# Fitting a Minibinder to the Surface of YezG

The immunity protein YezG of *Bacillus spizizenii* poses a problem of mixed chemistry. Its site combines an exposed strand edge, a helical face where carboxylates surround nonpolar side chains, and a flank bearing lysines and arginines. A partner must repay the cost of stripping water from whichever polar groups it covers.

Target sequence: MDTPKMGDLYQRIANQINEMIPSEWENVYLYAEILDDSSEVYFYFNIPGKNEFLYSHNIPEHFNVSEDIYDDLLIELQESFEELREEYEKNNPETWTNLTLKLDRTGQFSIDYNYEDVIASELNGSQRKAVWVYKNLGLMPKRKTVRDFLEDYIKTNEGKI

Starting minibinder, 63 residues: QEVEERYVYLIRDRAGRRAVLRYPLNVDGYYLFFLSDSIAVVFLEYEDGSIEPVVVELKEREK

Structure prediction before any mutation:
Amino acid sequence: MDTPKMGDLYQRIANQINEMIPSEWENVYLYAEILDDSSEVYFYFNIPGKNEFLYSHNIPEHFNVSEDIYDDLLIELQESFEELREEYEKNNPETWTNLTLKLDRTGQFSIDYNYEDVIASELNGSQRKAVWVYKNLGLMPKRKTVRDFLEDYIKTNEGKI
Amino acid sequence: QEVEERYVYLIRDRAGRRAVLRYPLNVDGYYLFFLSDSIAVVFLEYEDGSIEPVVVELKEREK
Repeated sequence: MDTPKMGDLYQRIANQINEMIPSEWENVYLYAEILDDSSEVYFYFNIPGKNEFLYSHNIPEHFNVSEDIYDDLLIELQESFEELREEYEKNNPETWTNLTLKLDRTGQFSIDYNYEDVIASELNGSQRKAVWVYKNLGLMPKRKTVRDFLEDYIKTNEGKI
Repeated sequence: QEVEERYVYLIRDRAGRRAVLRYPLNVDGYYLFFLSDSIAVVFLEYEDGSIEPVVVELKEREK
């Protein structure tokens, strides 16, 4: 259930994502993991007319943008998601640990909250990321150990992802 | 085309002091332990199972 403040935060987050991308973009798929003592936010985006998705943390190297500037923008984005989690907690007995946000160029978006206890997860961080990237973008990881895990995961969970 | 799949974490205490931690792709996870109001140890778990402790200084938000 969204509150007016959550709606304002969605608007702020969309604006922040747009500011972080130094090119035109068509679609954004974003993962935010917000825990008590740490957070991680990354996204993938594509340039209009292209199917290739670019990883957000490669923006400085790919576009020759200052890493310090990128990090400052990323910190602000992570803090906006922290604020979103705090607002969510005011109206809910349990809160999410991670979310998936999808945003298109017209400003339409969706957000799906996930309540999994990621600290107690059977999957490590790299495995959870590989699953998320596969489920949302259909991409396979480059690192062999993670790719082998994911191939096995897909066989075991066929039809459930 | 992706170059590397790196992780970037914001680590913070309850007072809002923070640090950005970047690490290479062969890190599978981490464990966080606060030594003080401004010092944390991050234990990086590598894919081969080895553990590397990294000391991190948490700083006030400048903005």

All structures and outcomes here are computed predictions, not laboratory measurements. Each design is made from and compared with the template, the best binder so far. Target residues are marked as such; all others belong to the binder.

## 1. A15→G + Y30→P

The takeaway for A15→G + Y30→P is that predicted binding holds steady. Loop position 15 has no lasting target contact either way. Proline in the third strand gives up the hydrogen bond from Y30 to target S38, while the N-terminus gains backbone bonds to target M140 and K142, possibly compensating.

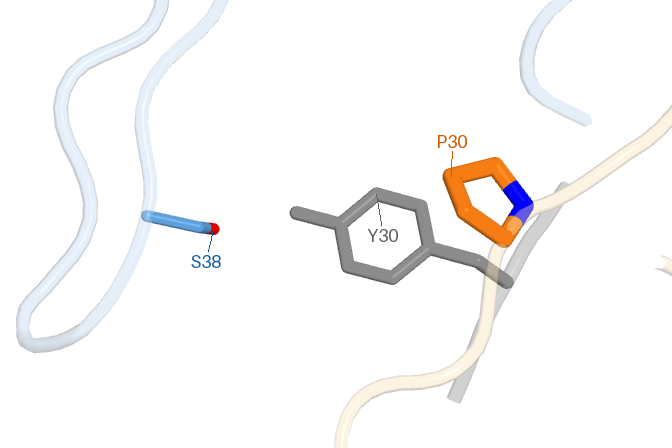
Y30→P beside target S38, with the old side chain gray, the new one orange and target residues blue. Each close-up shows one of several predicted models, with close polar atoms joined by dashes; the text counts only contacts that most of the models share.

## 2. E2→D + I11→Y

There is reason to expect that E2→D + I11→Y leaves binding about as strong as before. In the first strand, I11 only grazes the target, whereas tyrosine lies along target D36 to S39 and adds hydrogen bonds. However, D2 sits near the like charge of target E61, the binder shifts, and D28 loses its bonds to target S126. Gains and losses may cancel.

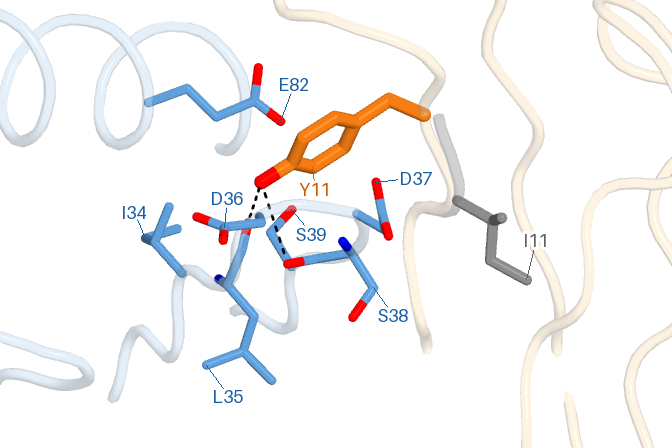
I11→Y with target I34 through S39 and E82.

## 3. E5→I + Y9→R

The predicted effect of E5→I + Y9→R on binding is essentially null. Y9 rests against target E40, while arginine forms salt bridges with target E33 and E40 and a hydrogen bond to target S38. I5 settles against target K129. The contacts do not explain why these additions bring no benefit.

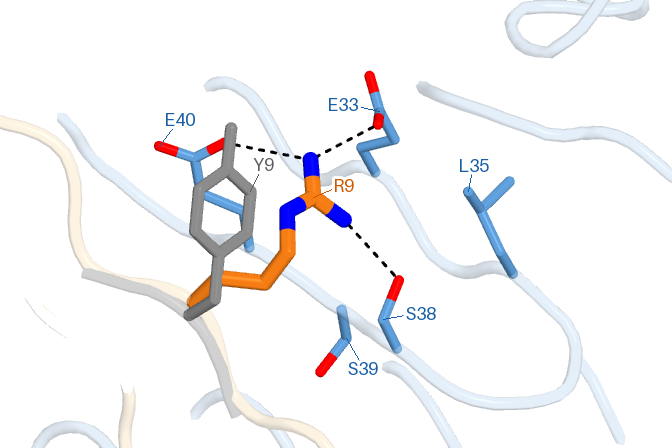
Y9→R near target E33, S38 and E40.

## 4. D28→G + Y30→P

For D28→G + Y30→P against YezG, the prediction is no appreciable effect. These third-strand mutations remove a salt bridge to target R143 and hydrogen bonds to target G125, S126 and S38. Either those links contribute little in this arrangement, or new N-terminal contacts make up for them.

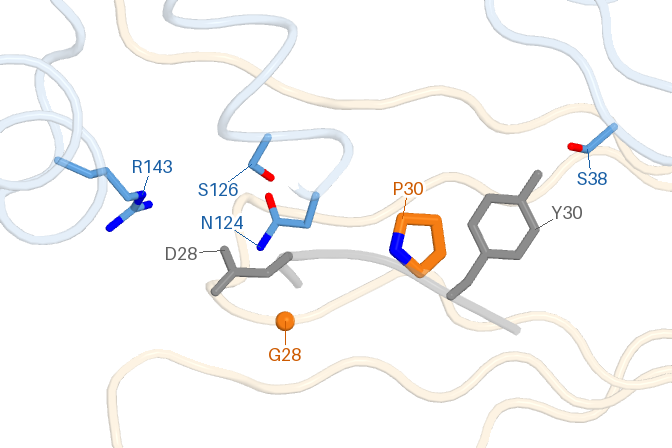
D28→G + Y30→P with target S38, N124, S126 and R143.

## 5. V8→E + R12→L

By the model's reckoning, the V8→E + R12→L variant is a far stronger binder than the template, and replaces it. In the first strand, V8 lies against target H57 and L74; glutamate instead hydrogen-bonds to target Y55 and pairs with target K129, despite the nearby negative charge of target E40. L12 surrenders arginine's bonds to target L35, D37 and E82.

The binder also repositions, bringing Y9 against target H57 and Y70. The gain may come from this new seating, but neither mutation can be credited alone.

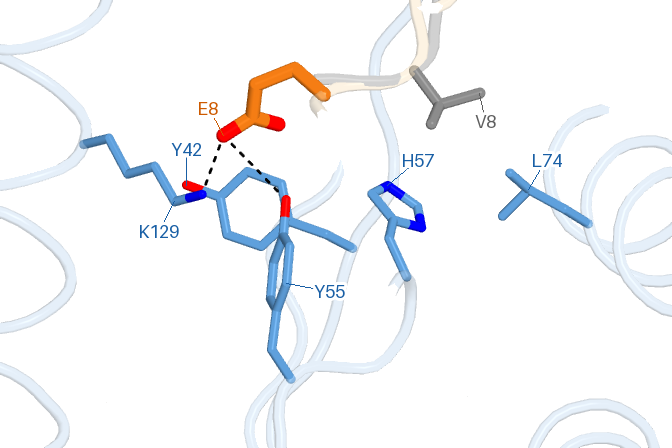
V8→E among target Y42, Y55, H57, L74 and K129.

## 6. E2→Q + F34→L

With E2→Q + F34→L, predicted binding deteriorates. In the N-terminal loop, glutamine loses the contact E2 makes with target K142 and its salt bridge to target R147. Third-strand position 34 still touches target D37, though leucine offers less surface than an aromatic ring. Either change could be responsible.

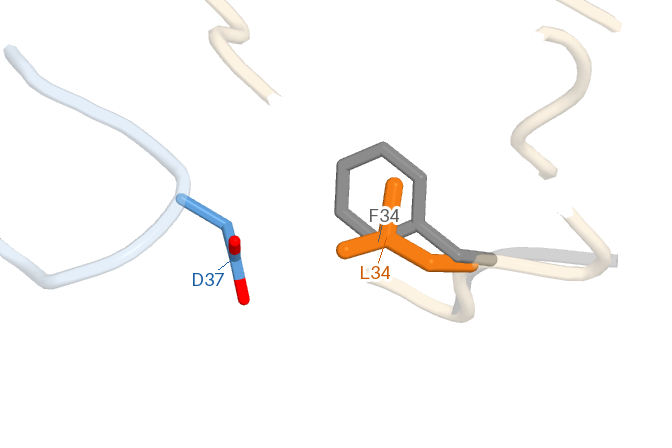
F34→L beside target D37.

## 7. E2→Q + R18→K

E2→Q + R18→K can be expected to strengthen binding, and this design becomes the template. Q2 leaves target K142 and R147 for a hydrogen bond to target E52. In the second strand, K18 stays against target I75 and E79, moves the salt bridge from target E79 to E82, and hydrogen-bonds to target Q78. Because design 6 also carries Q2, F34→L now looks the likelier cause of that loss.

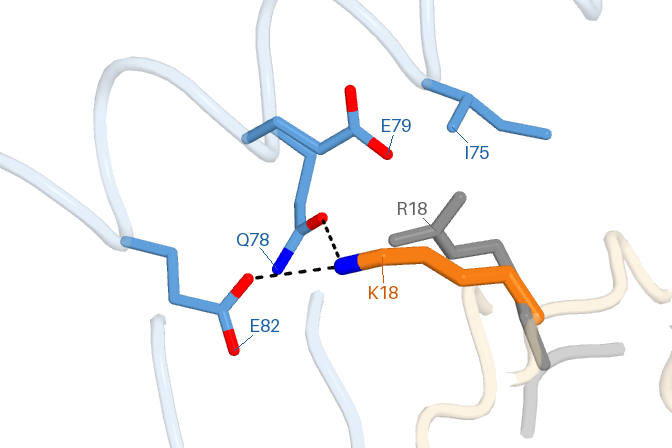
R18→K facing target I75, Q78, E79 and E82.

## 8. Y9→R + D13→V + K18→R

The computed effect of Y9→R + D13→V + K18→R is slightly favorable, and all three mutations carry forward. R9 preserves tyrosine's contacts with target H57, Y70 and L74, adding a hydrogen bond to the target H57 backbone and salt bridges to target E67 and D71. V13 keeps the backbone bond to target D37 while removing a negative charge near target E82. R18 pairs with both target E79 and E82. Each change plausibly suits the acidic helix.

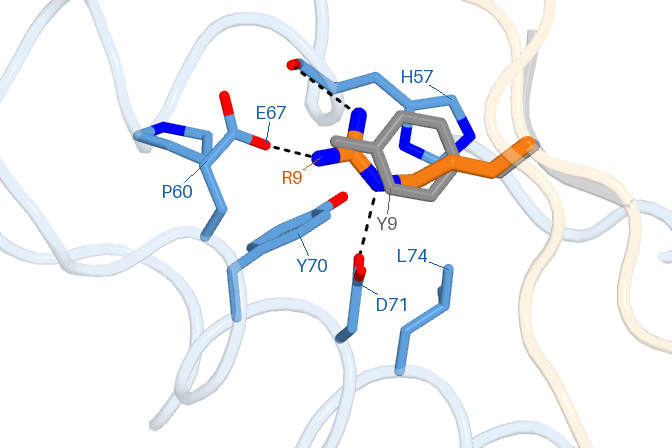
Y9→R among target H57, E67, Y70, D71 and L74.

## 9. V20→N + V27→W

For V20→N + V27→W, the prediction is strongly unfavorable. In the template, second-strand V20 rests on target D71 and I75, and the backbone of loop residue V27 bonds to target S126. The variant cannot be placed reliably, so its contacts are unknown. A polar amide may be costly against isoleucine, or the bulky tryptophan may not fit.

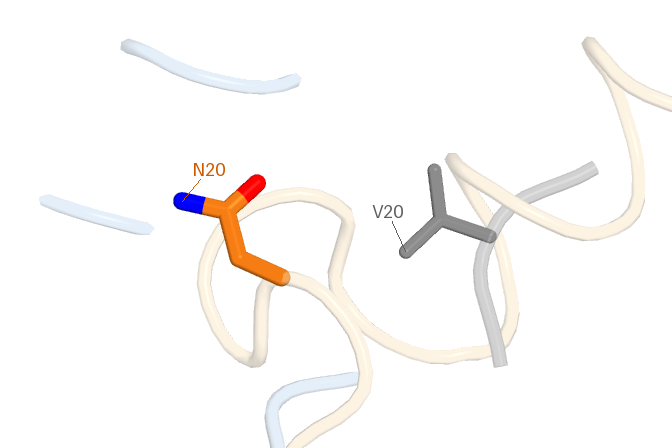
V20→N, with the old binder laid onto the new pose and no target residue near enough to draw.

## 10. R6→L + D28→V

The model rates the R6→L + D28→V variant a slightly stronger binder, making it the template. Loop residue L6 loses the salt bridge to target E61 but lies against target N58 and E61. V28 retains contact with target N124 and S126 and the backbone bond to target G125, while giving up polar links to target S126 and R143. Elsewhere, I11 meets target V41 and L25 meets target R143. Exposed ion pairs compete with water, which may be why trading them for nonpolar contact is affordable.

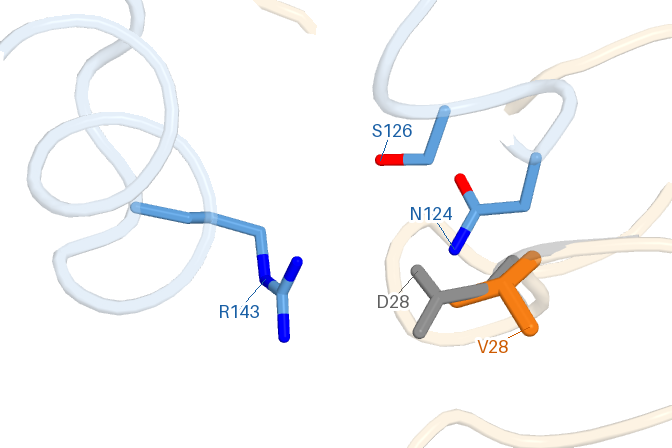
D28→V near target N124, S126 and R143.

## 11. Q2→E + R9→Y

The upshot of Q2→E + R9→Y is that predicted binding slips slightly. Position 2 touches target K142 either way. Tyrosine keeps the contacts with target H57, Y70 and L74 but lacks arginine's bond to the target H57 backbone and its salt bridge to target D71, a possible source of the decline.

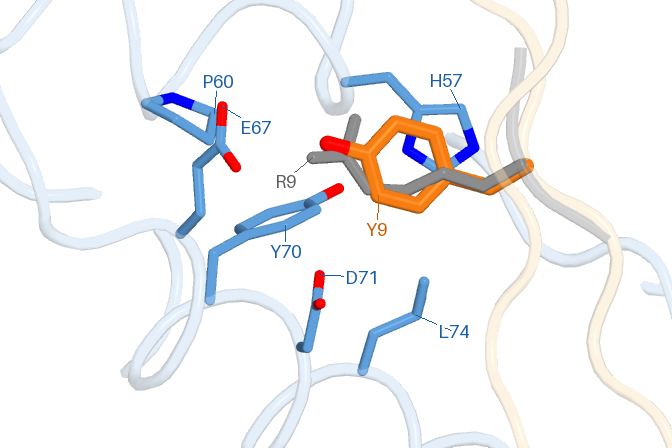
R9→Y with target H57, Y70, D71 and L74.

## 12. R9→Y + V13→T + L25→A

R9→Y + V13→T + L25→A is expected to make binding neither stronger nor weaker. Y9 again forfeits arginine's polar links, T13 maintains the backbone bond to target D37, and the short A25 largely withdraws from target R143. New N-terminal contacts may compensate, but any advantage of R9 appears small.

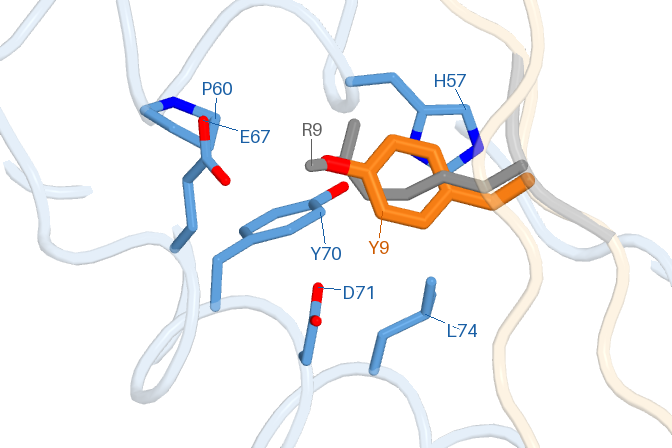
R9→Y amid target H57, P60, E67, Y70, D71 and L74.

## 13. R9→Y + V28→D

The modelled effect of R9→Y + V28→D is roughly neutral. Position 9 loses its salt bridge to target D71, while D28 regains one to target R143, along with hydrogen bonds to target S126. This suggests that valine has no clear advantage at position 28.

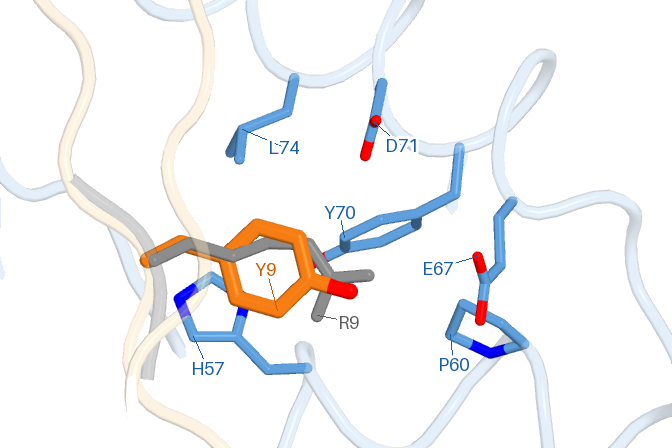
R9→Y beside target H57, E67, Y70, D71 and L74.

## 14. Q1→E + V3→E

For Q1→E + V3→E, the predicted verdict is little change. E1 exchanges a backbone bond to target M140 for a salt bridge to target R147. Position 3 leaves target Y44 and L139 to touch target N58 and hydrogen-bond to target H62. The terminus seems to have several comparable resting places.

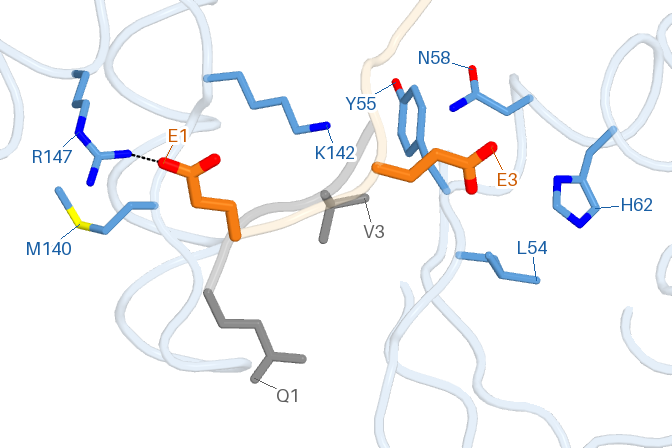
Q1→E + V3→E with target N58, H62, M140, K142 and R147.

## 15. E5→R + R18→Y

By the model's estimate, the E5→R + R18→Y variant binds more weakly than the template. E5 hydrogen-bonds to target Y44, lies against target Y55 and pairs with target K129; arginine merely brushes target E61. Y18 still covers target I75 and E79 and hydrogen-bonds to target E82, but cannot form salt bridges. Both mutations remove charge complementarity, a likely cause of the loss.

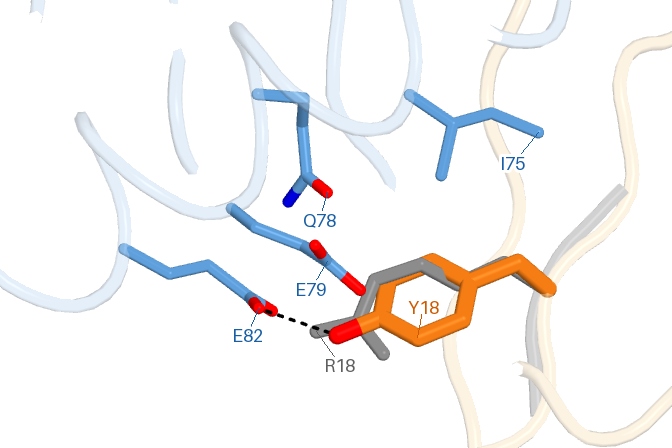
R18→Y facing target I75, Q78, E79 and E82.

## What YezG wants from a binder

Design 10 is the best overall, with a confidently modelled interface and far stronger predicted binding than the start. It carries E2→Q + R6→L + V8→E + Y9→R + R12→L + D13→V + D28→V.

Final sequence: QQVEELYERLILVRAGRRAVLRYPLNVVGYYLFFLSDSIAVVFLEYEDGSIEPVVVELKEREK

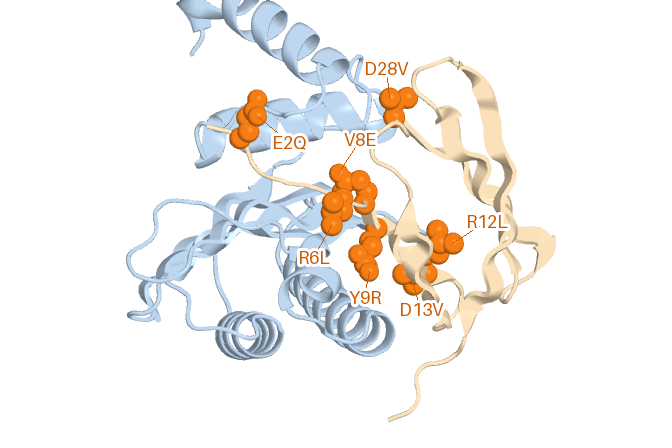
The final complex, with the target pale blue, the binder pale orange and side chains that differ from the start as orange spheres.

The predictions favor matching charge patch by patch. Glutamates at positions 5 and 8 engage target K129 and its neighboring tyrosines, and the largest gain comes with E8 and L12 together. The acidic helix suits a basic side chain at 18 and, more tentatively, arginine at 9, where tyrosine does nearly as well.

The favored arrangement pairs the backbones of I11 and V13 with target S39 and D37, holds nonpolar V20 against target I75, and keeps aromatic F34 on target D37. Positions 1, 3 and 28 appear tolerant. The combinations to avoid are a polar residue at 20 with a bulky one at 27, and a reversed charge at 5 with a neutral residue at 18.